Scientist: The target is the abasic site processing protein from Acinetobacter: MCANYKPATLQQIHDLGLPKIPFEYQEEVYPSFQTPLLFKSDTGLEWRLVNFGLIPKWAENRDIAKHTYNARNETLLEKASFRDSLLKAKLGLIAVTEFYEAKYIHGKAQRWGVRRKDGQAFFIAALYEITKLNEEVIRSTCMITMDAIDYC

The starting minibinder is: MKKEDRMKNYFLQAINAYEIFKRLAEKIKKLSKKRAKVDAEFEELLKVLFKPLKISDEDVEYDDKIAKKALDGDYKEFKKYFVIER

All structures and binding changes here are computational predictions, unconfirmed by measurement.

The first candidate pairs I84S with R86F. The binder's strand residue I84 rests on target W112 and V114, and R86 on Q110 and W112. How does it fare?

Colleague: It ranks worse than the starting design, which remains the incumbent. No reliable pose emerges. Serine may be too small and polar to cover that hydrophobic patch, but either mutation could be responsible.

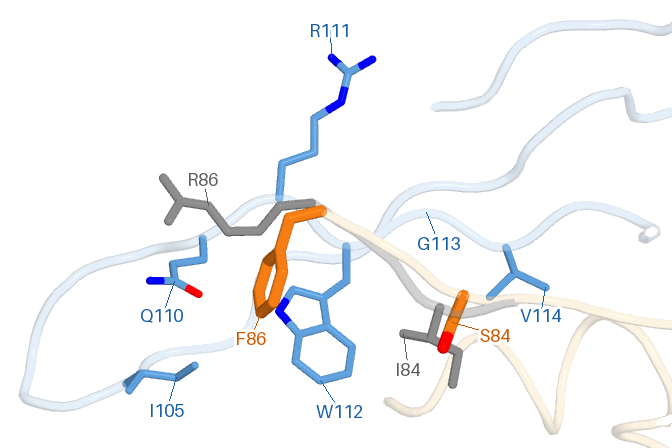
I84S and R86F near target Q110, W112 and V114, with old side chains gray, new ones orange and target residues blue. Here and below, any dashes link polar atoms that lie close in one sampled model; only those that persist from model to model count as bonds in the text.

Scientist: Next are F21D and P52I. Binder F21 lies against target L91, L93 and A125, while P52 touches L16 and F123 and makes a backbone hydrogen bond to Q120.

Colleague: The pair scores below the incumbent, and its placement is uncertain. Burying aspartate among leucines would be costly, though P52I may also contribute.

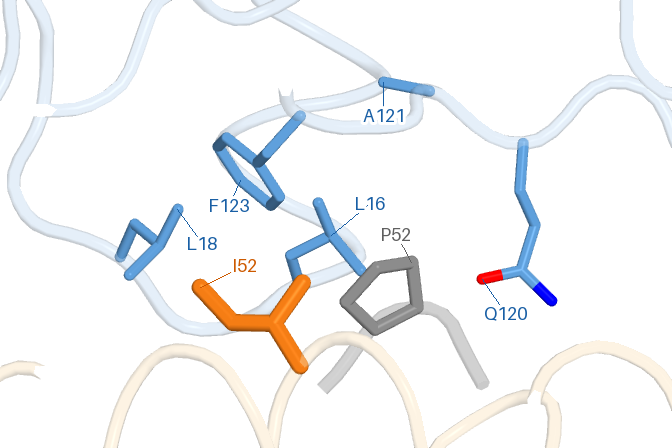
P52I, laid onto the earlier pose, near target L16, Q120 and F123.

Scientist: What about F21H, K68D, F82L and E85W? Besides F21's hydrophobic contacts, F82 meets target R115, R116 and F122, and E85 pairs with G113's backbone and forms a salt bridge with R115. K68 has no lasting contact.

Colleague: That is a poorer predicted binder, again without a trustworthy pose. Both phenylalanines and a salt bridge go at once, so I can't single out a cause.

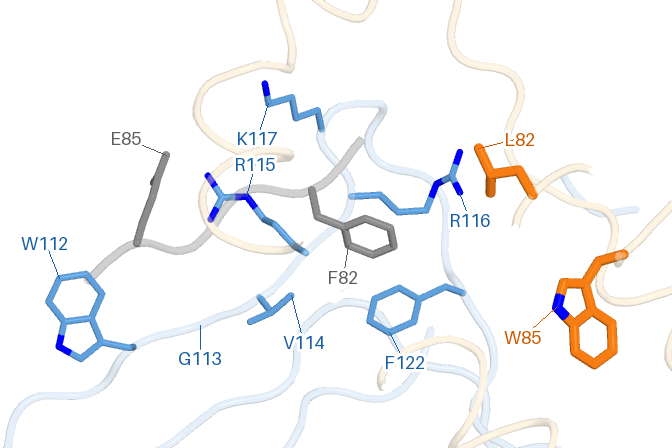
E85W and F82L, laid onto the earlier pose, near target G113, R115 and F122.

Scientist: Now K51E alone. The lysine lies along target L16 and L18 and hydrogen-bonds to L16's backbone.

Colleague: It ranks about level, so the incumbent stays. The glutamate finds no stable partner, suggesting that the lysine's contacts are dispensable.

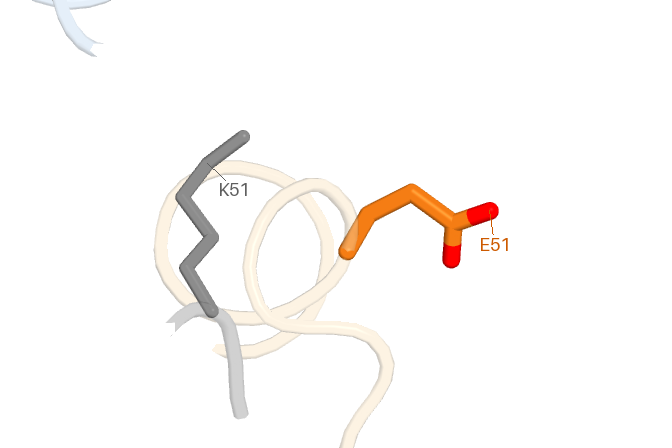
K51E, with the old binder laid onto the new pose and no target residue close enough to show.

Scientist: And A14G? This alanine in helix 2 sits against target F99 and F122.

Colleague: There is essentially no change, and it isn't kept. Glycine only grazes F122, F123 and I124. Contacts appear near the binder's N-terminus while others with A148 and Y151 disappear, perhaps balancing out.

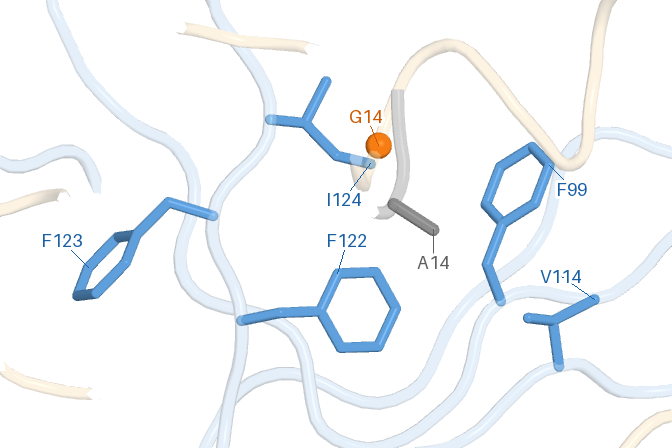
A14G beside target F99, F122, F123 and I124.

Scientist: Then V38R, in helix 3, where the valine just brushes target A89.

Colleague: This one scores above the incumbent and replaces it. Arginine hydrogen-bonds to the backbone of target L87, plausibly because it has the reach and donor groups that valine lacks. Binder F42 also settles against A89.

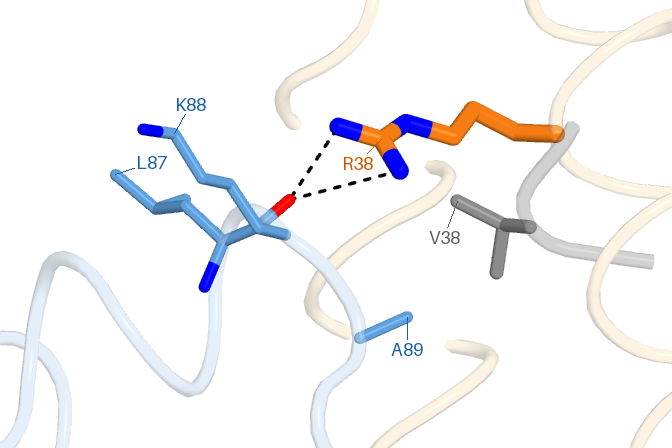
V38R near target L87, K88 and A89, with the old binder laid onto the new pose.

Scientist: What does R6F do? In the incumbent, R6 makes only glancing contact with target E101.

Colleague: The ranking hardly moves, so the arginine stays. Phenylalanine makes no consistent contact, and this position seems to contribute little.

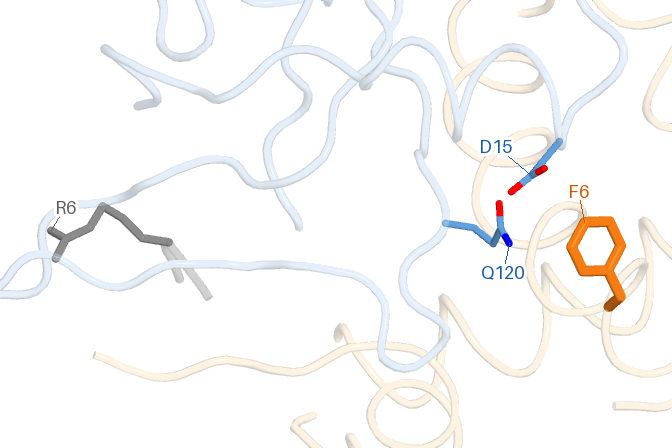
R6F near target D15 and Q120, with the old binder laid onto the new pose.

Scientist: The next candidate combines L49Y and L71E. Binder L49 touches target F39, and L71 touches A148 and Y151.

Colleague: It is a better predicted binder and becomes the incumbent, with a shifted pose. Y49 spreads across target F39, K40, L45, G92 and L93 and hydrogen-bonds to the backbones of K40 and L91. E71 lands near the like-charged D147. A ring that fills hydrophobic space while its hydroxyl satisfies backbone groups is the likelier source of the gain, though neither mutation is isolated.

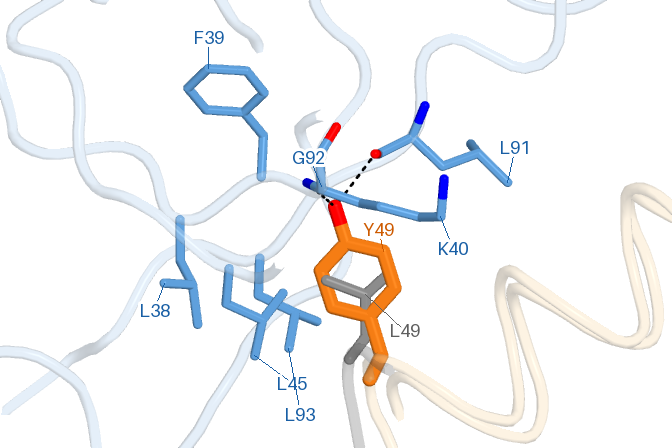
L49Y among target F39, K40, L45, L91, G92 and L93.

Scientist: Now R6F again, together with L53F. Neither old residue keeps in contact with the target.

Colleague: The candidate ranks better, and both mutations carry forward. F53 reaches target F123, while F6 still has no regular partner. Since R6F alone was neutral on an earlier incumbent, the new aromatic contact is the probable explanation.

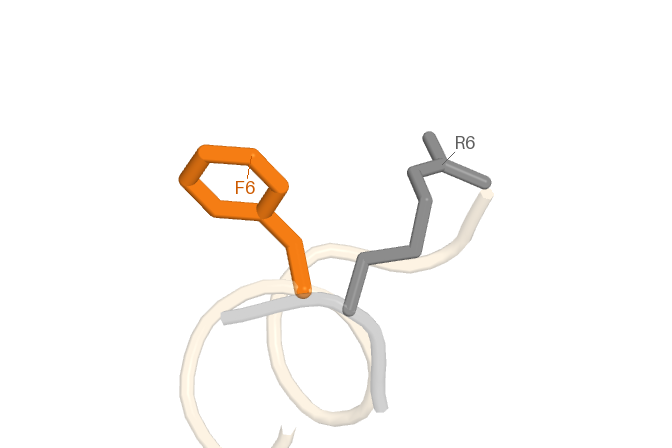
R6F, with no target residue close enough to show.

Scientist: How about Q13G with K27R? Binder Q13 now leans on target R116, hydrogen-bonds to A121's backbone and pairs backbone to backbone with F123. K27 bonds to N73's backbone and touches L77.

Colleague: They score below the incumbent. Arginine preserves the lysine's contacts, whereas glycine merely skims F122 and F123. That points toward the missing glutamine, without clearing K27R.

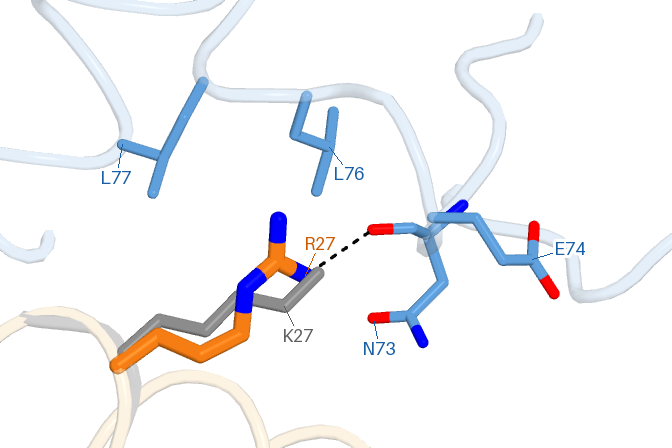
K27R beside target N73, E74, L76 and L77.

Scientist: Next, E71L and E85Q. Binder E71 rests on target A148, and E85 still has its G113 backbone pairing and R115 salt bridge.

Colleague: This candidate ranks worse. Q85 keeps the pairing but loses the salt bridge, and L71 drifts out of contact. Removing the charge opposite R115 is a plausible cost, although both mutations give something up.

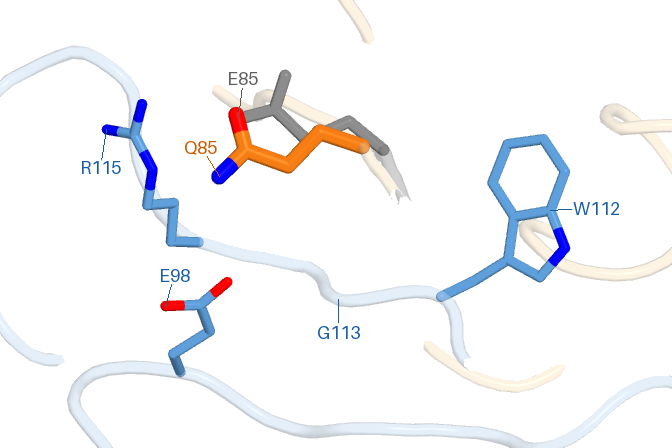
E85Q near target W112, G113 and R115.

Scientist: Consider K27R, A70V, Y81S and I84L. K27 meets target N73 and L77, A70 grazes A148, Y81 pairs with K117's backbone, and I84 lies on W112, V114 and Y151.

Colleague: Together they make a far poorer predicted binder, with no dependable pose. The mutations in and beside the binder's strand might disturb its pairing with the target, but no contacts are available to support that.

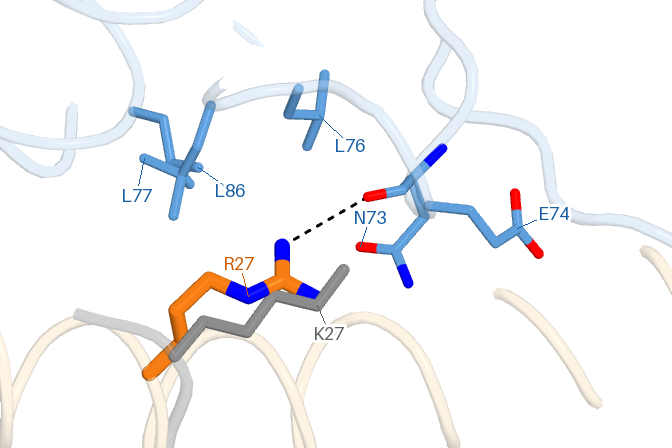
K27R with target N73, L76, L77 and L86.

Scientist: What of N9R, Y10R, N16M and A67M? Binder N9 makes a backbone hydrogen bond to target R116, and Y10 touches target L16. Binder N16 and A67 only brush I149 and A148, respectively.

Colleague: That set ranks better and takes over as incumbent. R10 keeps the contact with target L16 and adds a hydrogen bond to its backbone, while M16 lies against F122. R9 has no firm contact, binder L12 now supplies the backbone bond to R116, and M67 grazes M146. The added bond and hydrophobic contact may both help, but the credit belongs to the group.

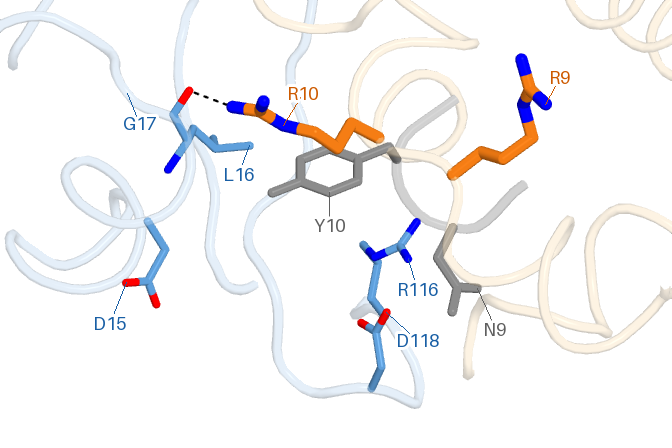
Y10R and N9R near target D15, L16, R116 and D118.

Scientist: Then A17I with Y75F. Binder A17 nestles against target I124 and A125, and Y75 against A148.

Colleague: It scores far below the incumbent. F75 retains its contact, but I17 meets L93 and F123 instead. Binder Q13 loses its backbone pairing with F123, and L12 its bond to R116. The branched side chain probably pushes this stretch out of place, though Y75F isn't tested separately.

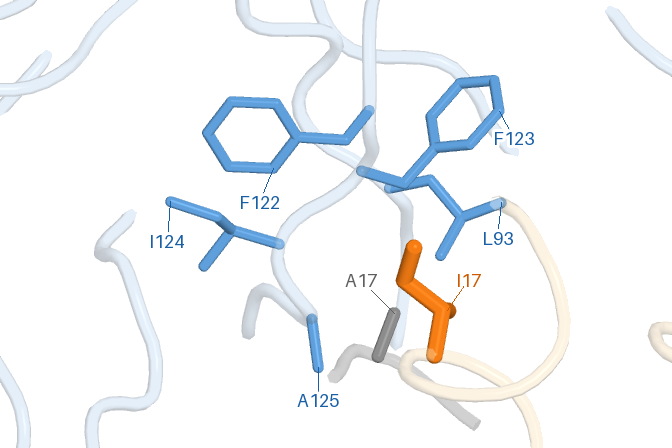
A17I among target L93, F123, I124 and A125.

Scientist: And Q13G on its own? The glutamine currently touches target R116 and Q120, hydrogen-bonds to Q120 and A121's backbone, and pairs with F123's backbone.

Colleague: Alone, it ranks worse. Only the F123 pairing survives at that position, and a new salt bridge from binder R9 to target D118 doesn't make up the difference. The glutamine's side chain appears to anchor this region.

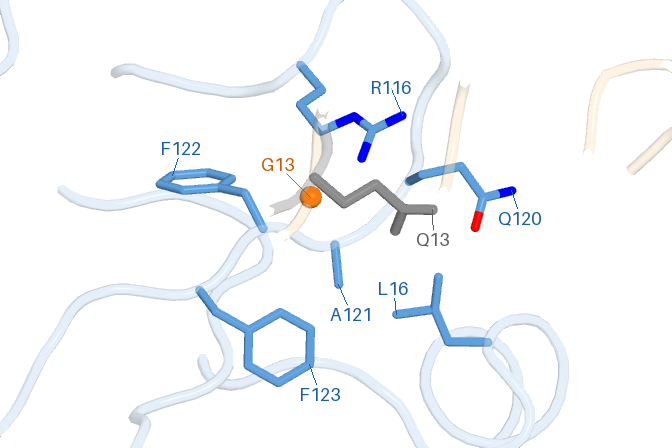
Q13G near target R116, Q120, A121 and F123.

Scientist: Now P52I and Y81I. Binder P52 touches target L18, and Y81 pairs with K117's backbone.

Colleague: The result is a much poorer predicted binder. Yet I52 touches target L18 and L45, and I81 keeps the pairing, so the local contacts don't explain it. Binder L12, Q13 and A17 lose contacts elsewhere, which may reflect a change in the binder's shape.

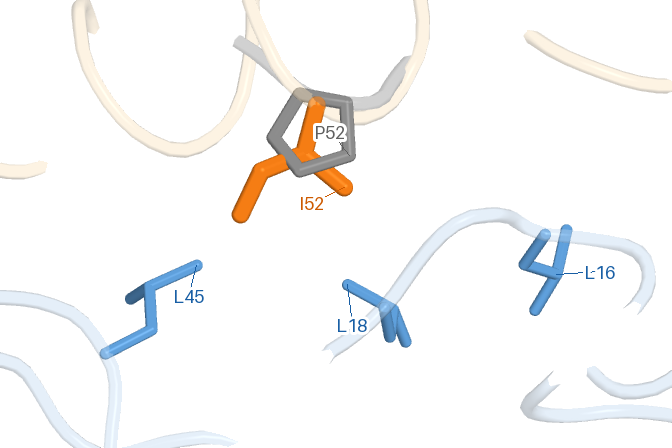
P52I beside target L16, L18 and L45.

Scientist: What happens with V48E? The valine sits against target K40 and L45.

Colleague: It ranks far worse. Glutamate still touches K40 but forms no salt bridge, and the contact with target L45 is gone. The site likely needs hydrophobic cover, despite the nearby positive charge.

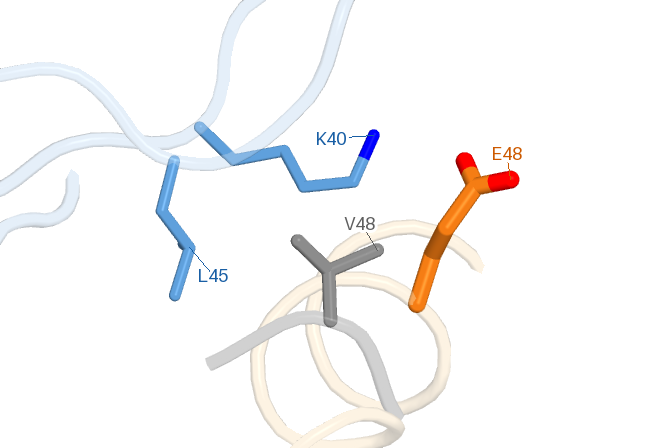
V48E next to target K40 and L45.

Scientist: Here is Q13G with K33G. Q13 has its network with target R116, Q120, A121 and F123, while K33 lies in a binder loop with no persistent contact.

Colleague: This falls far below the incumbent. G13 again keeps just the F123 pairing, and G33 stays out of contact. The drop exceeds that of Q13G alone, so K33G seems to add a cost, perhaps by loosening the loop. Its contacts offer no explanation.

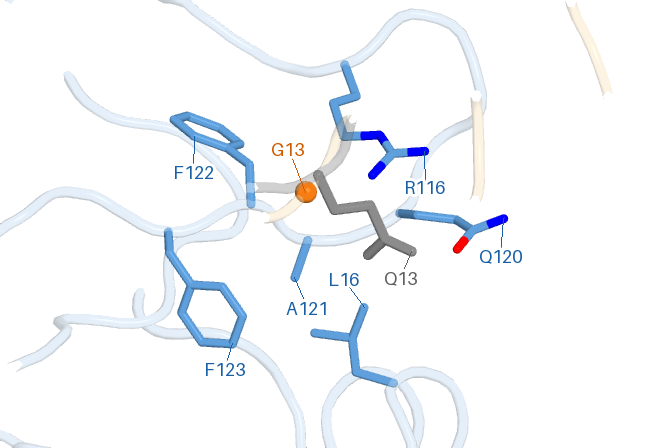
Q13G with target R116, Q120, A121 and F123.

Scientist: Which design comes out best overall?

Colleague: The incumbent carrying R6F, N9R, Y10R, N16M, V38R, L49Y, L53F, A67M and L71E. It ranks far better than the start, and its interface is predicted with confidence. Its sequence is: MKKEDFMKRRFLQAIMAYEIFKRLAEKIKKLSKKRAKRDAEFEELLKVYFKPFKISDEDVEYDDKIMKKAEDGDYKEFKKYFVIER

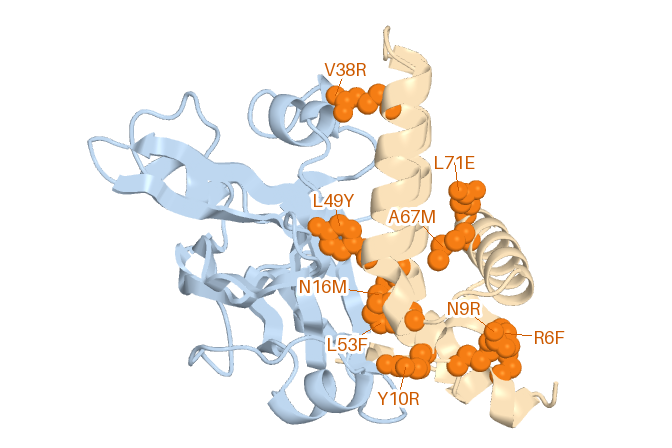
The final complex, with the target pale blue, the binder pale orange and side chains that differ from the start as orange spheres.

Scientist: So what does this target want from a binder?

Colleague: The predictions favor hydrophobic packing bordered by hydrogen bonds, many to the target's backbone. In binder helix 2, I20, F21 and L24 cover target L86, L91, L93, A125 and I144. Position 17 appears to need a small side chain, and position 13 a glutamine reaching Q120 and A121.

In helix 3, they favor nonpolar V48 against target L45, tyrosine at 49 bonding to K40 and L91, an aromatic at 53 against F123, and arginine at 38 reaching L87's backbone. The binder's strand pairs with target G113 and R115, with hydrophobic F82 and I84 over V114 and an acidic E85 facing R115.

The predictions argue against a charge at 48 or glycine at 13. Polar replacements at 21 or 84, bulk at 17, removing proline 52 and neutralizing E85 also look unfavorable, though that evidence comes only from combined mutations.